Q: A binder for this site on ribosomal RNA large subunit methyltransferase H faces a mixed surface, with hydrophobic helical side chains lying beside polar loops and charged groups. How can it cover the oily parts without leaving polar atoms stranded from water?

The target sequence is: MNIKLIAIGKTDNKNLQTLIDDYTKRLSFYIKFDLEIIADIKNVKNLSETQQKEKEGELILSKITPTDQLILLDENGKTFSSVAFSDQLQKKMNSGIKTLVFVIGGPYGFSDDVYKKTFGKISLSQMTFSHQMVRLFFIEQLYRGFTILKNEPYHHQ

The starting minibinder is: GRERRRAQLATAAHFRSMHRILAQILREDQERARREHGPTDAIDRQFREYMHALQMWAADWIREALQ

Modelled complex:
Amino acid sequence: MNIKLIAIGKTDNKNLQTLIDDYTKRLSFYIKFDLEIIADIKNVKNLSETQQKEKEGELILSKITPTDQLILLDENGKTFSSVAFSDQLQKKMNSGIKTLVFVIGGPYGFSDDVYKKTFGKISLSQMTFSHQMVRLFFIEQLYRGFTILKNEPYHHQ
Amino acid sequence: GRERRRAQLATAAHFRSMHRILAQILREDQERARREHGPTDAIDRQFREYMHALQMWAADWIREALQ
Repeated sequence: MNIKLIAIGKTDNKNLQTLIDDYTKRLSFYIKFDLEIIADIKNVKNLSETQQKEKEGELILSKITPTDQLILLDENGKTFSSVAFSDQLQKKMNSGIKTLVFVIGGPYGFSDDVYKKTFGKISLSQMTFSHQMVRLFFIEQLYRGFTILKNEPYHHQ
Repeated sequence: GRERRRAQLATAAHFRSMHRILAQILREDQERARREHGPTDAIDRQFREYMHALQMWAADWIREALQ
């Protein structure tokens, strides 16, 4: 099984990007993982929230295939402990899915068309995080999930 | 034993370092937002919420590492 994370907008901070790169490398030891960045929509000041979500949704859906299993990172999604999340990863790997695709939306969430295509929703926390920090937190959560599945210590240097 | 405890402390120190970096990033993002949109109560409240969430998440990381 491959894992793909889709996010909207480039990471603006070099230190945040360095942390993301570190955890991407750690995660790639356990599973094939790709982070795909969709470019920000220009002139968003002139768009309604709904218009921005619809344009972002079109771009998101253009990046997935019919055989991909799409999971949304959404505040209204199910929250998991690290152990429970590791169990979900094991279940997905056992299910025969070739590519599991996670998506972090823009600041207003997802369009209705994206919600129609999703296989489910997860939440990192009941708290609101900044959009770009969610990338790091989720990649770290994936890495931690695999260390639990493999019964390995958390790697730190 | 000593080895396990040493590894736990190193993991906790790693998360404390990440917390400092991420907190600084949030402060920089808040200053940018204030420059671009003007200082407003709504912007400041949003970044207080982000900072609180980060603090709570980092505390959970550190607690888990020390168990």

A: We can compare each design with the baseline, the best design so far. All structures and outcomes here are expectations from a structure prediction model rather than measurements, and real binding may differ.

Q: Binder A53, in helix 2, rests against target F129. Does binding rise after A53G?

A: Yes, it is predicted to rise, and A53G enters the baseline. Glycine only grazes target M127, T128 and F129, while binder W57 gains target L124 and Q141, and binder L22 loses target F137. Removing the methyl group may let the helix settle differently against the loop.

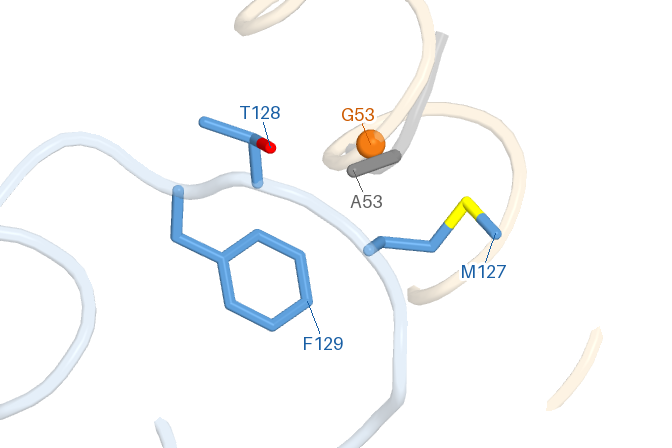
A53G beside target M127, T128 and F129, with the old side chain gray, the new one orange and target residues blue. Each close-up shows one of several predicted models, with close polar atoms joined by dashes; the discussion ignores those that don't recur across predictions.

Q: Binder F15, in helix 1, lies against target Y154. Can F15R be regarded as beneficial?

A: No, it is predicted to be detrimental, so F15 stays. Arginine still touches Y154 and adds a hydrogen bond to it, but brings positive charge near target R144. Repulsion may outweigh the new bond.

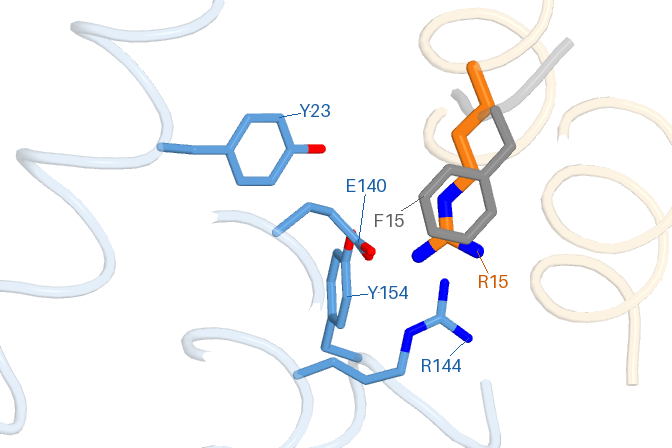
F15R with target Y23, E140, R144 and Y154.

Q: Binder Y50, in helix 2, covers target loop residues T128, F129 and S130. How does Y50G affect the bound state?

A: The modelled bound state is destabilised, and the baseline stands. Glycine makes no lasting contact with the target. Leaving the loop uncovered is the likely cost, and glycine may also loosen the helix.

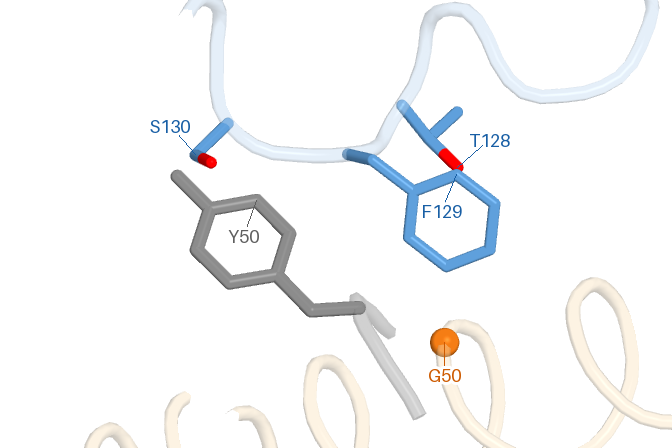
Y50G with target T128, F129 and S130.

Q: Binder I25, in helix 1, touches target N13, N15, L16 and M133. Does binding rise after I25N?

A: No, predicted binding falls, so I25 remains. Asparagine hydrogen-bonds to N13 but gives up the other partners. Despite the neighbouring amides, this position seems to need a hydrophobic side chain that reaches L16 or M133.

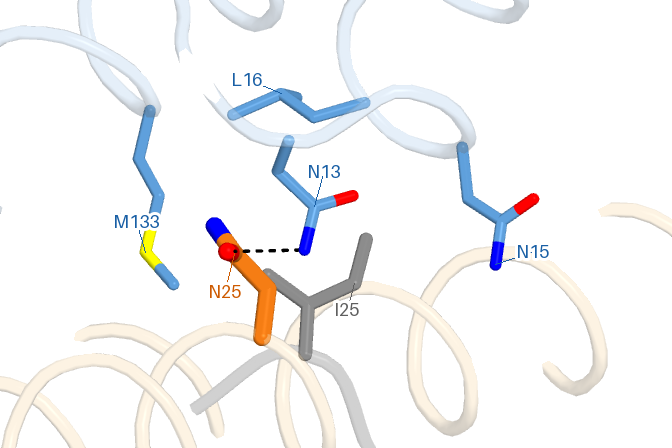
I25N with target N13, N15, L16 and M133.

Q: Is I25L, replacing the same isoleucine, beneficial for engaging the target?

A: No, it is computed to be about neutral and is not adopted. Leucine keeps target N13 and L16 while losing N15 and M133. Hydrophobic character may matter more here than exact branching.

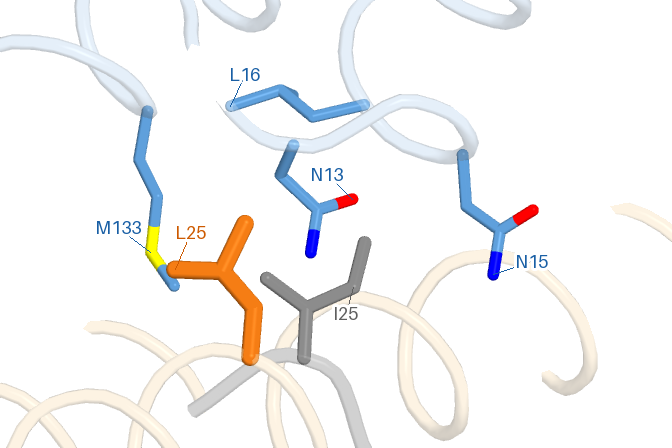
I25L with target N13, N15, L16 and M133.

Q: Binder L54, in helix 2, meets target F137. How would you characterise the impact of L54Q?

A: The bound state is predicted to be greatly destabilised, and L54 stays. No reliable arrangement of the complex emerges, so new contacts cannot be described. Burying an amide against an aromatic ring would plausibly cost hydrogen bonds to water without replacing them.

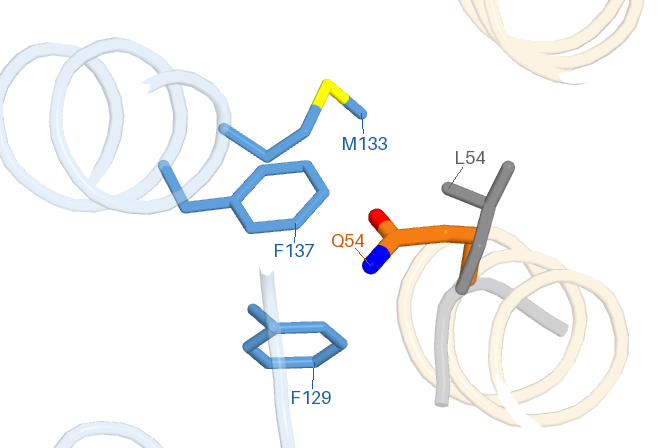
L54Q with target F129, M133 and F137.

Q: In helix 1, binder M18 touches target Y23, and binder L26 touches target M133. Does binding rise with M18A and L26F together?

A: No, it is expected to fall sharply, and neither is kept. The binder's placement becomes uncertain. Alanine could leave a gap and phenylalanine could crowd its neighbours, but this design cannot separate the effects.

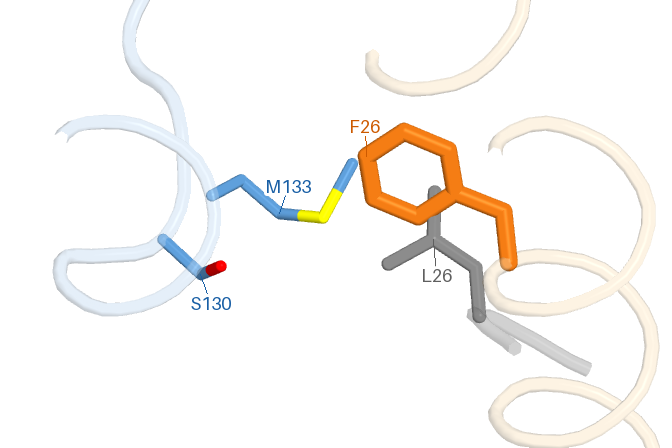
L26F with target S130 and M133.

Q: Back at binder L54, against target F137, can L54F be considered beneficial?

A: No, the prediction is detrimental, so leucine remains. Phenylalanine still meets F137, and the contacts alone do not explain the loss. The larger, flat ring may fit the space less well.

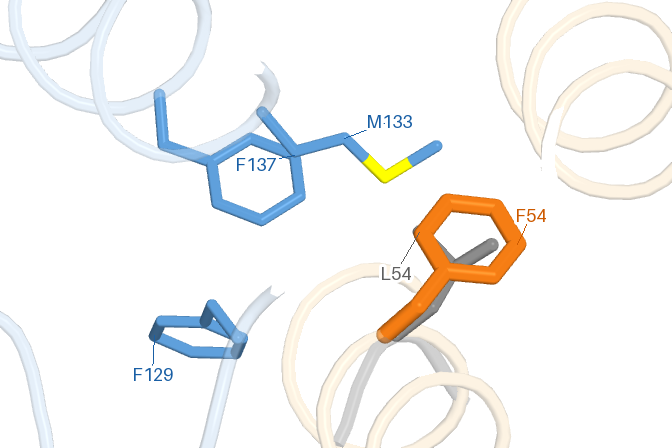
L54F with target F129, M133 and F137.

Q: Binder L22, in helix 1, sits among target L19, M133 and L136. What does L22N do to the bound state?

A: It destabilises the modelled complex, and L22 is retained. Asparagine touches only M133. A polar amide is probably a poor match for this hydrophobic cluster.

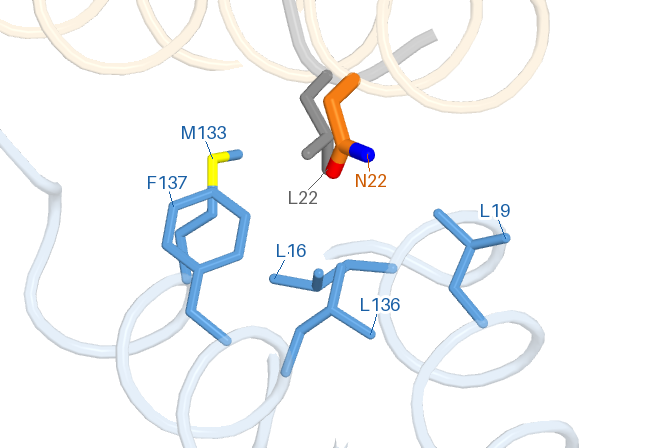
L22N with target L16, L19, M133, L136 and F137.

Q: Binder Y50 still lies along target T128, F129 and S130. Does binding rise after Y50H?

A: Yes, computed binding rises, and Y50H joins A53G in the baseline. Histidine keeps those contacts and hydrogen-bonds to the backbone of F129. A smaller polar side chain may suit this loop, provided it still reaches the surface.

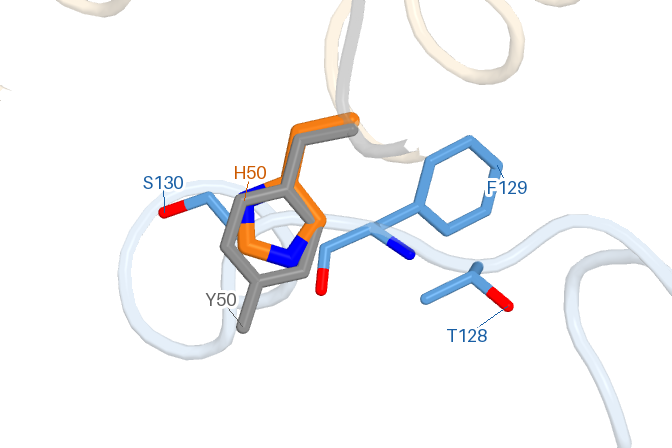
Y50H with target T128, F129 and S130.

Q: Is L54K, replacing the binder leucine against target F137, beneficial?

A: No, it is predicted to be severely detrimental and is dropped. The binder has no dependable placement. Burying a charge is probably costly, and together with glutamine and phenylalanine, lysine suggests that this position needs both hydrophobicity and a suitable shape.

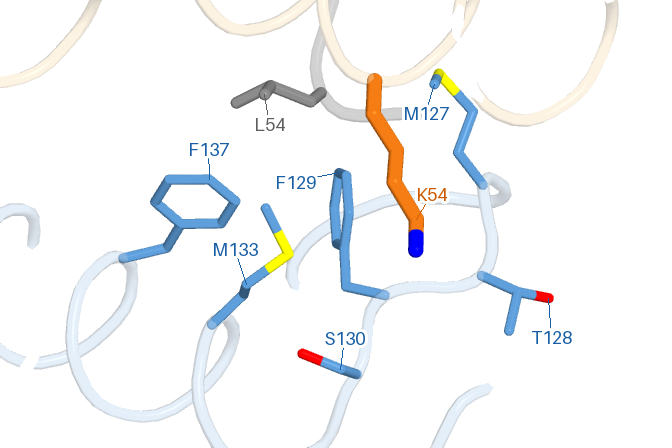
L54K with target M127, T128, F129, S130, M133 and F137.

Q: Binder M56, in helix 2, leans on target M127. How does the bound state respond to M56L?

A: It is destabilised in the prediction, so M56 stays. Leucine also touches M127, which leaves the cause unclear. Methionine's flexible, unbranched chain may adapt better to the loop.

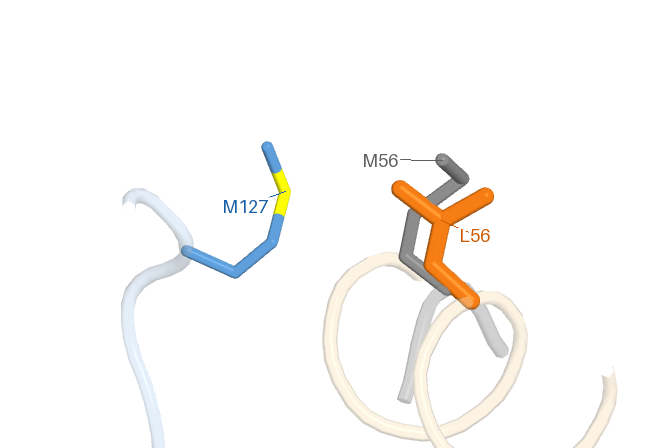
M56L with target M127.

Q: In helix 2, binder W61 touches target F137 and E140, hydrogen-bonding to the latter. Binder E64 has a hydrogen bond to target S82 and a salt bridge to target R144. Does binding rise after W61R with E64M?

A: Yes, it is expected to rise, and both replacements enter the baseline. R61 forms a salt bridge with E140 and a hydrogen bond to target Q141, though it sits near the like charge of R144. M64 lies against R144, and binder W57 trades target L124 and Q141 for E140. The new charge pairing may help, but this design cannot credit either replacement alone.

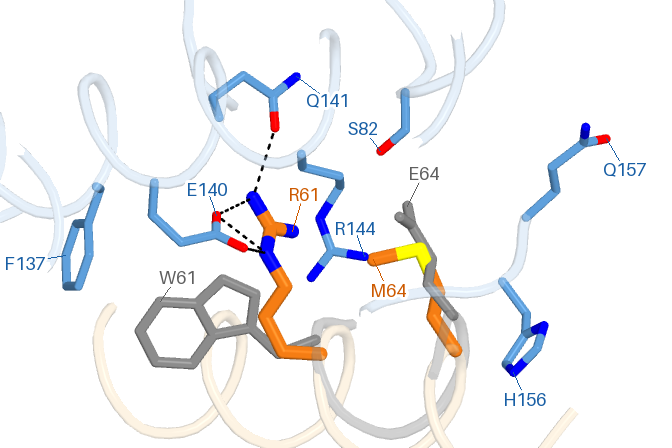
W61R and E64M with target S82, F137, E140, Q141 and R144.

Q: Binder W57, in helix 2, spans target F129, F137 and E140. Does W57I benefit engagement of the target?

A: No, it is computed to be detrimental, and W57 remains. Isoleucine keeps both phenylalanines but misses E140, while binder M18 loses target Y23 and L136. The broad indole ring may help seat both binder helices.

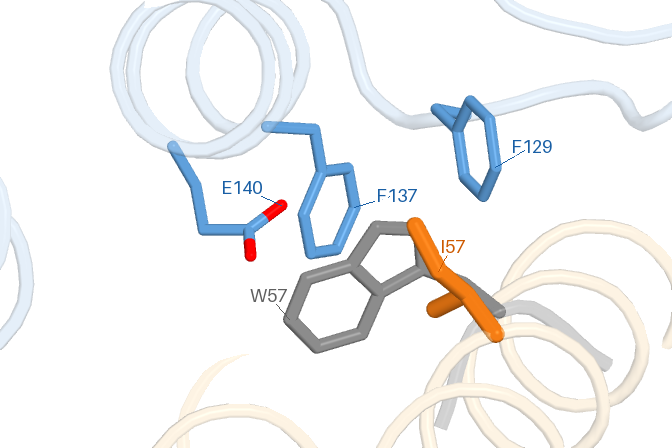
W57I with target F129, F137 and E140.

Q: Binder H50 contacts target T128, F129 and S130. How would you characterise H50Q?

A: The predicted bound state is essentially unaltered, so H50 stays. Glutamine touches only S130, while binder E49 picks up T128. A medium-sized polar side chain seems sufficient. Histidine's backbone hydrogen bond, already absent from this baseline, is probably not essential.

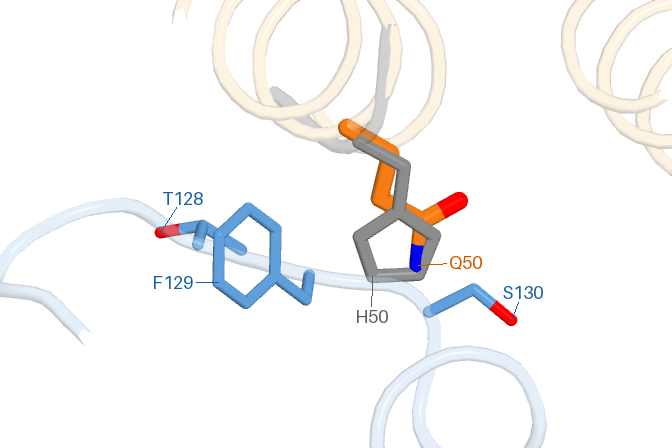
H50Q with target T128, F129 and S130.

Q: Returning to binder W57, across target F129, F137 and E140, does binding rise after W57M?

A: No, predicted binding falls steeply, and tryptophan is kept. Methionine reaches only F129 and F137, and binder M18 again loses target Y23 and L136. This supports a need for a large ring, though the contacts do not explain why methionine fares worse than isoleucine.

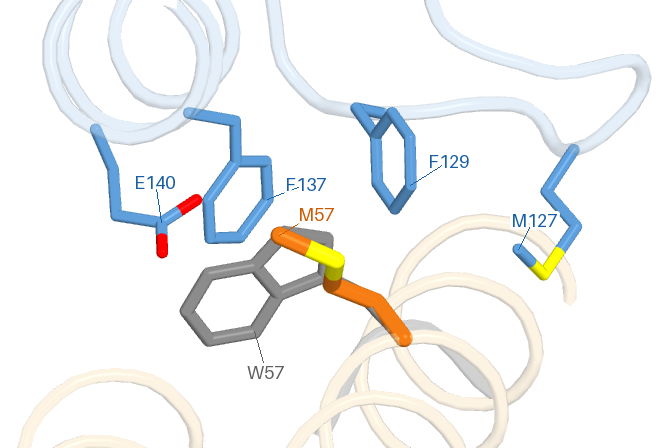
W57M with target M127, F129, F137 and E140.

Q: In helix 1, binder H14 touches and hydrogen-bonds to target Y23, while binder I25 meets target N13, N15, L16 and M133. Are H14N and I25V beneficial together?

A: No, the pair makes little difference in the model and is not carried forward. Binder N14 preserves the bond to Y23, and V25 keeps N13 and M133. Binder I21 gains target L19, and binder E28 hydrogen-bonds to N13. Each replacement may preserve the chemistry that matters, although opposing effects could also cancel.

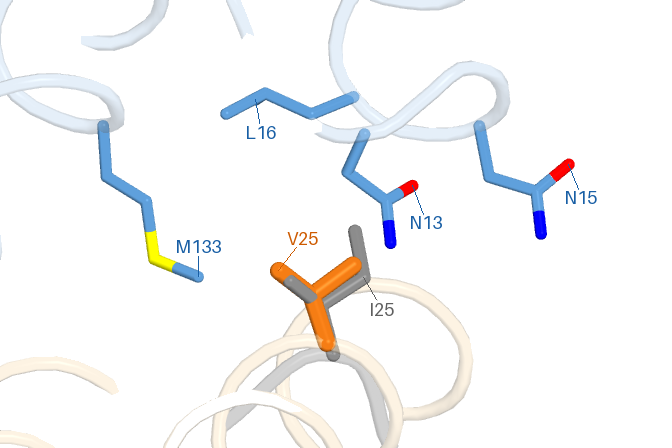
I25V with target N13, N15, L16 and M133.

Q: Binder L26 rests on target M133. What is the impact of L26F alone?

A: The computed bound state is strongly destabilised, so L26 stays. Phenylalanine still touches M133, but binder H50 loses target T128 and binder W57 loses target F129. Its bulk may push helix 2 away from the loop. L26F could therefore account for the earlier loss alongside M18A, whose own effect remains unknown.

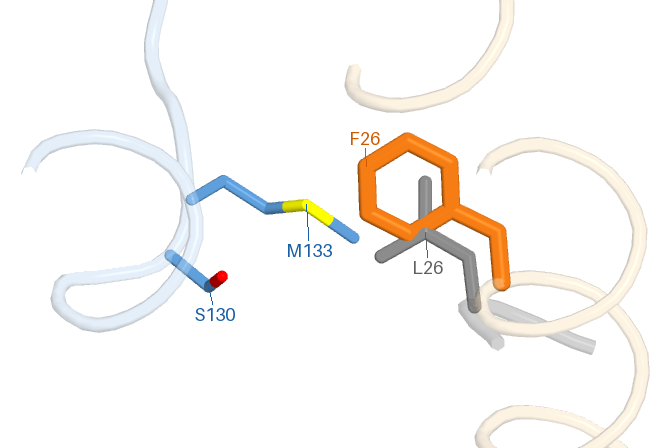
L26F with target S130 and M133.

Q: In helix 2, binder Q46 has no persistent target contact, and binder M64 lies against target R144. Does binding rise after Q46K with M64E?

A: No, predicted binding stays about flat, and the baseline is unchanged. K46 finds no steady partner, while E64 restores the hydrogen bond to target S82 and the salt bridge to R144. This suggests that W61R drives the earlier gain, although Q46K prevents a clean comparison.

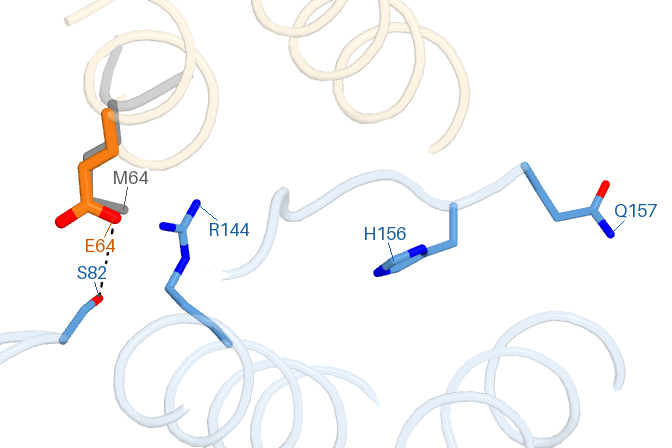
M64E with target S82, R144, H156 and Q157.

Q: Which design is best overall?

A: The one carrying A53G, Y50H, W61R and E64M. It is predicted to bind far better than the starting minibinder, and its interface is modelled with confidence.

Its sequence is: GRERRRAQLATAAHFRSMHRILAQILREDQERARREHGPTDAIDRQFREHMHGLQMWAADRIRMALQ

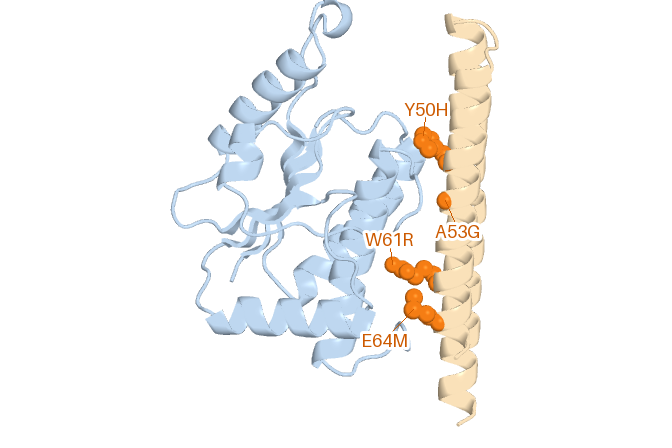
The whole final complex, with the target pale blue, the binder pale orange and the side chains that differ from the start as orange spheres.

Q: What does this target want from a binder?

A: The predictions favor a closely fitted hydrophobic centre. Binder leucines 22, 26 and 54 cover target L19, M133, L136 and F137, and the broad ring of binder W57 spans target F129, F137 and E140. Around them, they favor binder F15 against target Y154, a flexible M56 against target M127, and an aliphatic side chain at binder position 25, where shape is less critical.

Beside the target's loop, they favor glycine over alanine at binder position 53 and a medium-sized polar residue, histidine or glutamine, at 50. At the charged edge, they favor binder R61 facing target E140, with either methionine or glutamate at binder position 64.

They disfavor polar replacements at binder positions 22, 25 and 54, phenylalanine at 26 or 54, shrinking W57, removing the side chain at 50, and arginine at 15 near target R144. A new hydrogen bond is not expected to help if it comes at the price of good hydrophobic packing.